Mutating a minibinder against TsaE

The target is the bacterial tRNA threonylcarbamoyladenosine biosynthesis protein TsaE.

Target sequence: MEIITLSEKQTLNLGKKIAKQLKGGEIIALIGGLGAGKTIFAKGIANGLGIKKIITSPTFVLMKIYEINKHKSKTNLNESRIQKLCHIDAYRLKSSQALINIGINDYLGQKNTVAIIEWADQVQDILPKNAIFVKIKAKKKRNKRIITITKVKIKK

Starting binder, 93 residues: MSKEEKIFKKFIKELIKELKKEGLSKKIRKKVEKYLLKNIDKYAKFIEEKEVLKVAKELAKILKEQAKYPNEQEIGAKPWSRELSKIVIEESQ

Co-folded model of the target and the binder:
């Protein structure tokens, strides 16, 4: 699936739209250059899950775990089991070893957790086959972004 | 005492200085120090002397933010960061 956005607001709203389709356990792998819109897209997902504000952390924070308000989820949907958002920024990593060392496997694939990995191409070896890949390509003019969303196999 | 353990003890000293500078409580600083000293064998290989001050400063900032926002867990790249963040969350309640 390929989507074109023409503003930060459109990229944010795309993330919100994707969040409404999440059921828990998804791993969203964001790939794109500096300033492509990965963090804006991640904020959109977080907002769609009911996290009103993602607070900017120092660049050396590897992983941030947010608790999602169950009461608000109950009023807005019928079957969501998502209780946690795990936001990972792999920009500084040279390999997936740092993620393994801090116990990333305790969070990936958990049915109550959605994981978002920025710079996911830096840690491709820990990504499962069913990860959702989101590639964001910035165009130089018009704030245009080309966003490609793929899964290996999403049938049945 | 091995060279790695000497470097790690130097890191602990620098970290405690930076935690005090960032305003973390004496109780938190003592628990962080105790945990790291107890686990030297586990962790000493993950820090080099040239990065001691940088890692101590970065970790102190992570733990300061953690104390400010105990509803979220902030974890740096070093293997001790996950447990240290838990210590700060528990002491911030």
């Amino acid at each position: 699936m390929e989507i074109i956005t023409l503003s930060e607001k459109q990229t944010l709203n795309l993330g919100k739209k994707i969040a409404k389709q999440l059921k828990g356990g998804e791993i969203i792998a964001l790939i794109g250059g500096l300033g492509a819109g990965k963090t804006i897209f991640a904020k959109g997902i977080a907002n769609g899950l009911g996290i009103k504000k993602i607070i900017t952390s120092p660049t050396f924070v590897l992983m941030k775990i947010y608790e999602i308000n169950k009461h608000k989820s109950k009023t807005n949907l019928n079957e969501s089991r998502i209780q946690k958002l795990c936001h990972i920024d792999a920009y500084r990593l040279k390999s997936s070893q740092a993620l393994i060392n801090i116990g990333i496997n305790d969070y990936l694939g958990q049915k109550n957790t959605v994981a978002i990995i920025e710079w996911a191409d830096q840690v491709q070896d820990i990504l499962p086959k069913n990860a959702i890949f989101v590639k964001i390509k910035a165009k130089k003019k018009r704030n245009k972004r080309i966003i490609t969303i793929t899964k290996v196999k999403i049938k049945k | 005492m091995s060279k790695e353990e000497k470097i790690f003890k130097k890191f602990i000293k620098e970290l405690i200085k930076e935690l005090k500078k960032e305003g973390l409580s004496k109780k938190i600083r003592k628990k962080v120090e105790k945990y790291l000293l107890k686990n030297i064998d586990k962790y000493a290989k993950f820090i080099e002397e040239k990065e001691v001050l940088k890692v101590a400063k970065e970790l102190a900032k992570i733990l300061k933010e953690q104390a400010k926002y105990p509803n979220e867990q902030e974890i740096g790249a070093k293997p001790w960061s996950r447990e240290l963040s838990k210590i700060v969350i528990e002491e911030s309640q």

Every structure and every effect on binding described here comes from a computer prediction, not from a laboratory measurement.

We begin with E58Q+I62V+Y69F, which scores far below the starting sequence. In the starting model, binder E58 and I62 sit in the third helix and rest against target F60. E58 also forms a salt bridge with target R92, and I62 reaches target V61, while the binder's loop residue Y69 has no consistent partner. The variant removes a charge, a methylene and a hydroxyl, and the model can no longer place it reliably. With three mutations at once, we cannot assign the blame.

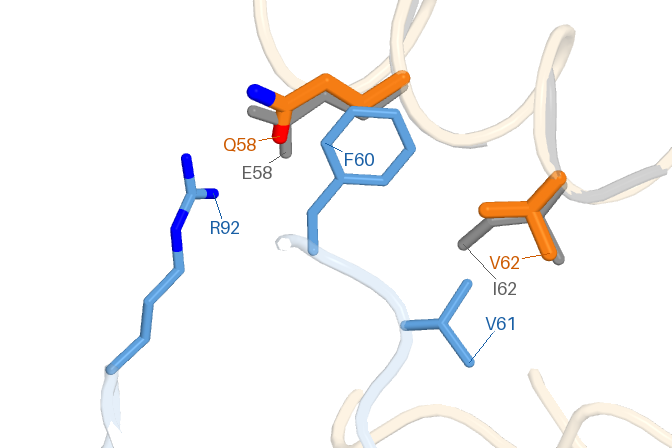
I62V and E58Q, laid onto the earlier pose near target F60, V61 and R92, with old side chains gray, new ones orange and target residues blue. These views use one predicted model apiece and draw its polar contacts as dashes; the text goes by what most predictions agree on, which may be fewer bonds.

F46W+E74D+I75A also scores far below the starting sequence. Binder F46, in the second helix, only grazes target N101, but the other two positions lie in a short strand at the interface. E74 touches target V61 and forms a salt bridge with target K64. I75 makes backbone hydrogen bonds with target L62 and M63 and lays its side chain on M63 and I102. Shortening both strand residues plausibly costs reach and hydrophobic contact, though the variant has no dependable pose in which to check.

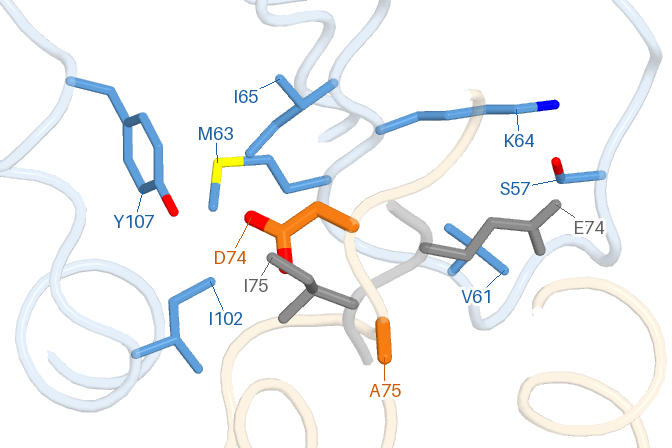
E74D and I75A, laid onto the earlier pose, with target S57, V61, M63, K64, I65, I102 and Y107.

Now take I62V alone. It scores far below the starting sequence, again without a trustworthy pose. Valine is just one carbon smaller than isoleucine, so the fit against target F60 and V61 appears to need the full side chain. This mutation could account for the first variant's result by itself, which leaves E58Q and Y69F unjudged.

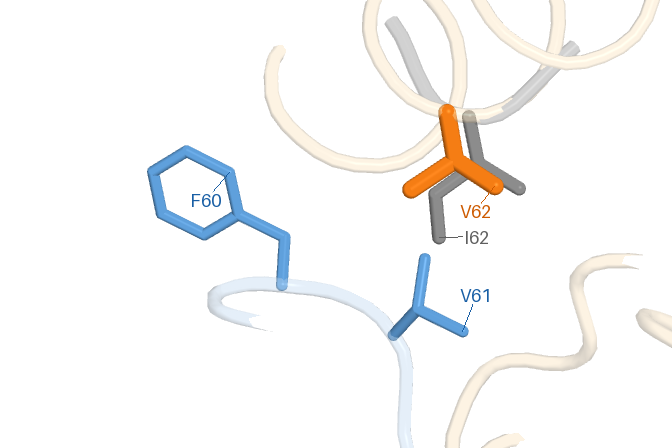
I62V beside target F60 and V61.

E72V+G76F+A77M scores below the starting sequence. These mutations fall in the loops flanking the binder's strand. Valine at 72 keeps the contacts with target K64 and Y66 but gives up the salt bridge to K64. Phenylalanine at 76 makes only glancing contact, as glycine did, and methionine at 77 settles against target L62. Elsewhere, binder K61 leaves target F60, and binder K54 is no longer near the like charge of target R92. The added bulk may shift the helix, but no single mutation is shown to be responsible.

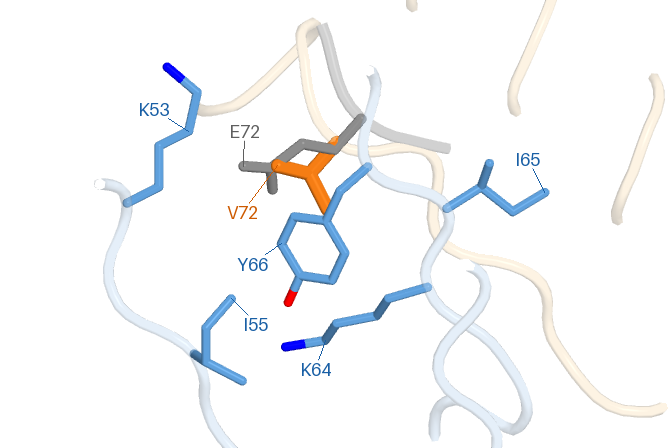
E72V with target K53, I55, K64, I65 and Y66.

With E72V+Q73T+K78Y, the binder scores above the starting sequence, and this becomes the parent sequence. V72 now touches target I55 as well as K64 and Y66. In the strand, T73 keeps glutamine's backbone hydrogen bond and packing with target I65. In the following loop, Y78 only brushes target I102, as lysine did.

The neighbors adjust too. Binder E74 trades its salt bridge with target K64 for contact with I55 and a hydrogen bond to S57. Binder R82 loses a hydrogen bond to the backbone of target I102, and binder K54 is again clear of target R92. Better hydrophobic packing around I55 is a reasonable explanation, but the gain belongs to the three mutations together.

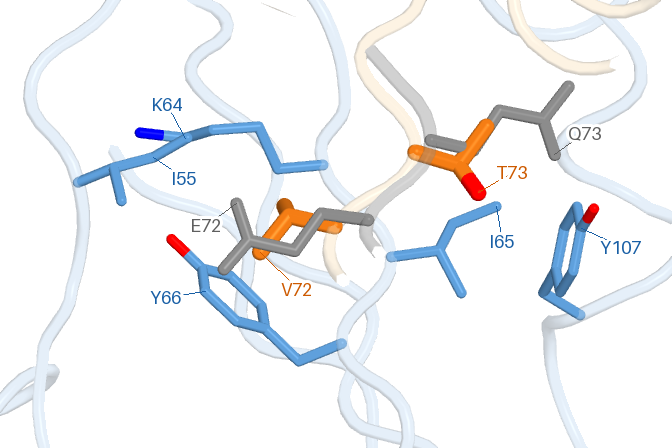
E72V and Q73T with target I55, K64, I65, Y66 and Y107.

R82Y scores far below the new parent sequence. From the binder's fourth helix, R82 forms a salt bridge with target D106 and lies against target Y107. Tyrosine replaces a flexible, charged side chain with a rigid ring, and no reliable complex emerges. This variant alone cannot separate the effect of charge from that of shape.

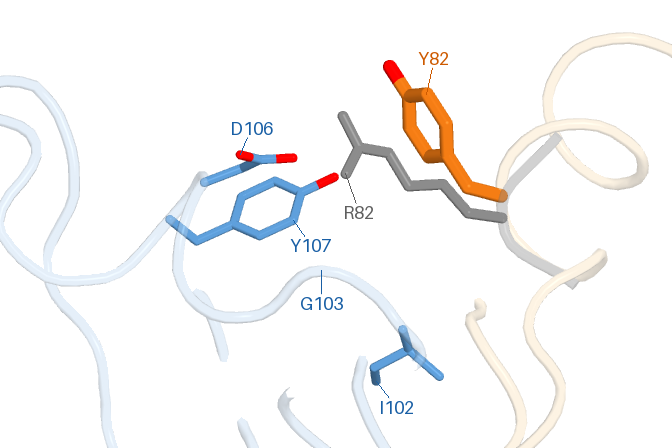
R82Y near target I102, G103, D106 and Y107.

For N71V+I75V+G76Y, the result is also far below the parent sequence, and the binder's placement becomes uncertain. Binder N71 and G76 are loop residues with only light contacts, whereas I75 packs against target M63 and I102. Both variants that shrink I75 have fared badly, which suggests that its size matters. Both carry other mutations, however, and here the loss of a flexible glycine could matter as well.

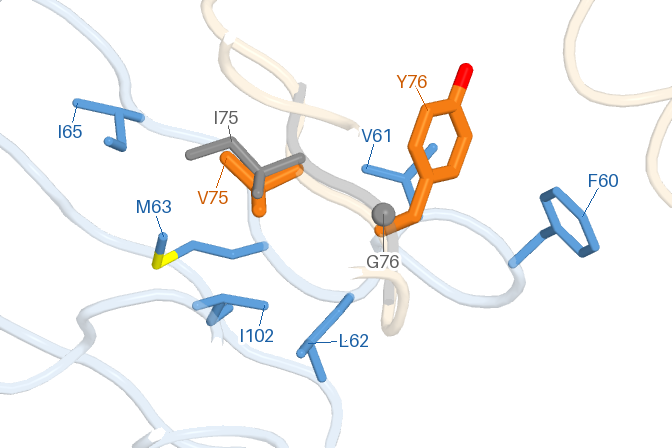
I75V and G76Y with target F60, V61, L62, M63, I65 and I102.

L59E scores above the parent sequence and is carried forward. Position 59 lies in the binder's third helix, and neither leucine nor glutamate keeps any regular contact with the target. The contacts do not explain the gain, which may come from an effect on the binder's own helix or surface charge.

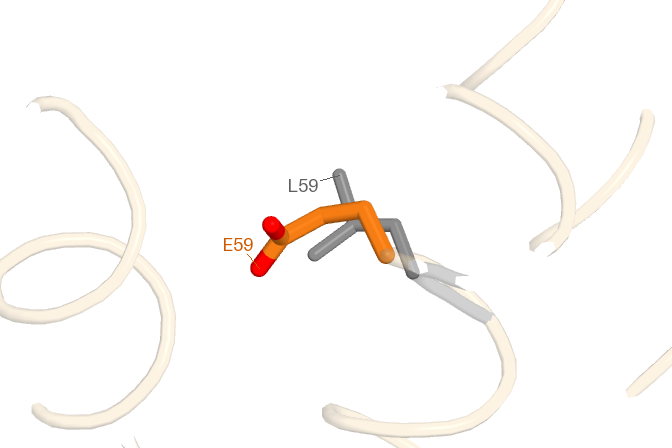
L59E, with no target residue close enough to be drawn.

V72R lands far below that updated parent sequence. Arginine still touches target I55 and Y66, but it brings a positive charge close to target K64, where valine simply packed. Binder I62 also loses target V61, and binder E74 loses target I55. Repulsion and extra length probably unsettle the surrounding interface.

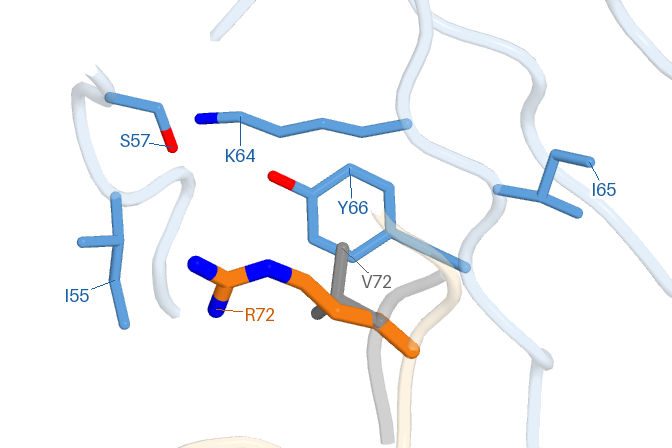
V72R with target I55, S57, K64, I65 and Y66.

Next is A77P, which scores far below the parent sequence. Alanine in this binder loop lightly touches target F60, L62, A98 and I102, and proline packs more firmly on L62. Yet three other contacts disappear: binder F46 with target N101, binder K61 with target F60, and binder Y69 with target I55. Proline restricts the backbone, so it may reshape the loop and displace the rest of the binder. Like methionine earlier, it gains a local contact while K61 loses its own.

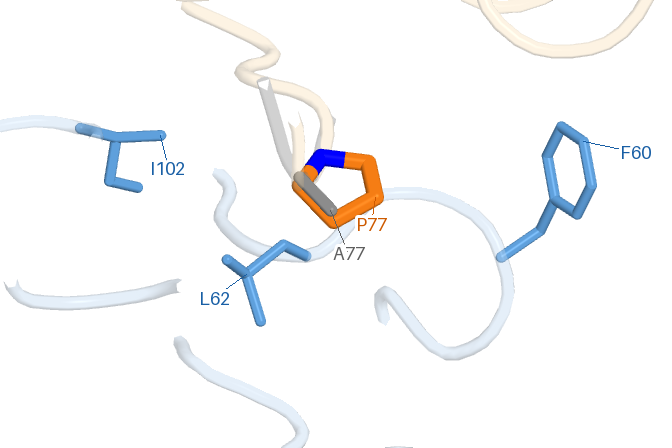
A77P near target F60, L62 and I102.

T73M scores about level with the parent sequence, which we keep. Methionine preserves both the backbone hydrogen bond and the packing with target I65, while binder F46 loses contact with target N101. A backbone bond does not require a particular side chain, which may be why this strand position tolerates the swap.

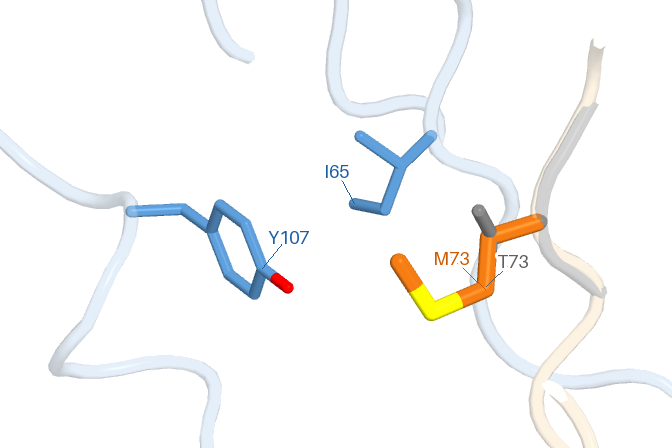
T73M with target I65 and Y107.

V32L likewise scores on a par with the parent sequence and is not adopted. Neither residue makes lasting contact with the target from this spot in the binder's second helix, and the helix seems to accommodate the extra carbon.

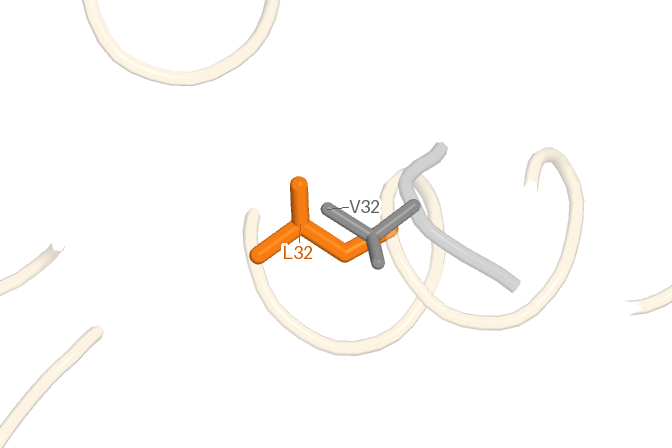
V32L, with no target residue near enough to show.

R82L scores much the same as the parent sequence, so arginine stays. Leucine gives up the salt bridge to target D106 and the hydrogen bond to target Y107 but still packs against Y107. Those polar bonds therefore look dispensable for predicted binding. Looking back, tyrosine's poor result more likely reflects the size or shape of its ring than the missing charge.

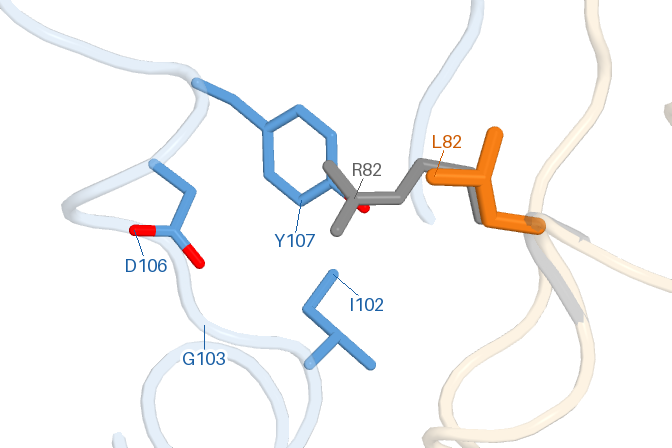
R82L near target I102, G103, D106 and Y107.

E74A comes out about even with the parent sequence, which again stands. Glutamate packs on target I55 and V61 and hydrogen-bonds to target S57, while alanine only skims target V61, M63 and K64. Binder I62 loses V61, but binder E65 picks up a hydrogen bond to S57. That replacement may offset the losses.

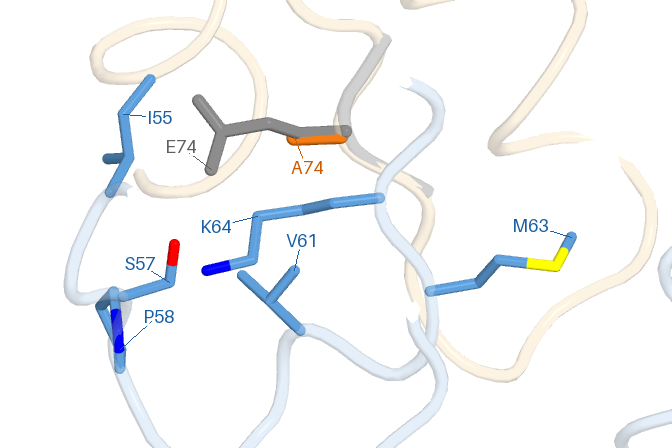
E74A with target I55, S57, P58, V61, M63 and K64.

T73L scores above the parent sequence and takes its place. Leucine keeps the same backbone hydrogen bond and packing with target I65, while binder F46 loses target N101 and binder R82 no longer packs on target Y107. The contacts offer no clear reason for the gain. Since methionine made no difference, hydrophobicity alone seems insufficient, and leucine's shape may simply suit I65 better.

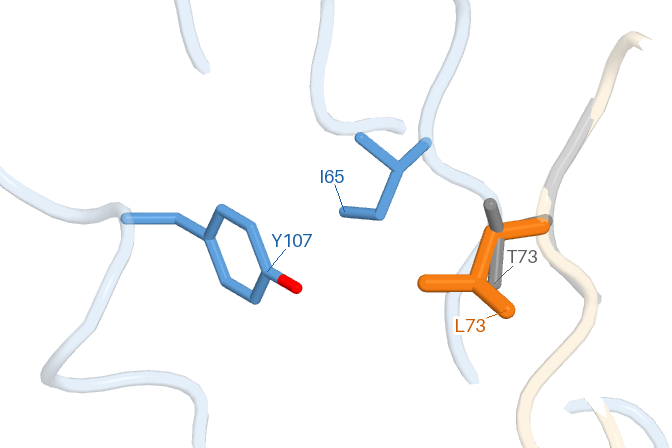
T73L with target I65 and Y107.

This is the best design overall. It differs from the start by L59E+E72V+Q73L+K78Y, scores far above it, and has a confidently predicted interface.

Final binder: MSKEEKIFKKFIKELIKELKKEGLSKKIRKKVEKYLLKNIDKYAKFIEEKEVLKVAKEEAKILKEQAKYPNVLEIGAYPWSRELSKIVIEESQ

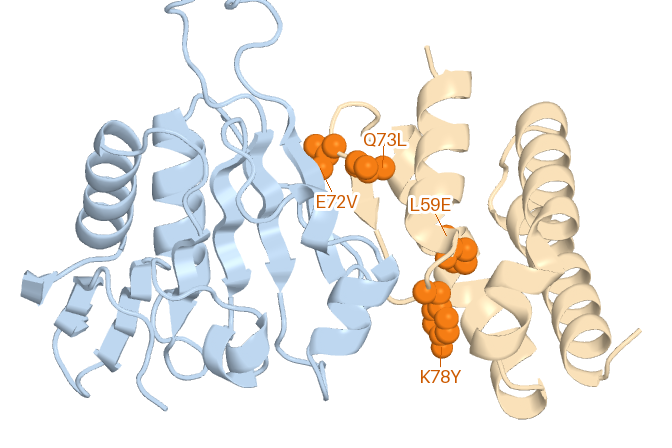
The final complex, with the target pale blue, the binder pale orange and the side chains that differ from the start as orange spheres.

So what does TsaE want from a binder? The predictions favor a short strand that pairs with the target's backbone at L62, M63 and I65, supported by well-fitted hydrophobic side chains. Leucine does best of the residues tried at binder position 73, against target I65. Isoleucine at 75 covers target M63 and I102, though the case for keeping it comes only from combined mutations. Just before the strand, valine at 72 suits target I55, K64 and Y66, with binder Y69 also resting on I55. In the third helix, binder E58, K61 and I62 gather around target F60, and position 62 needs isoleucine rather than valine. Glutamate is favored over leucine at 59, despite making no steady contact.

The polar side-chain bonds of binder E74 and R82 appear negotiable, since alanine and leucine, respectively, do about as well. The predictions argue against shrinking I62, placing arginine at 72 beside target K64, putting proline at 77 or putting tyrosine at 82, and they give reason for caution with bulky residues at 76 and 77.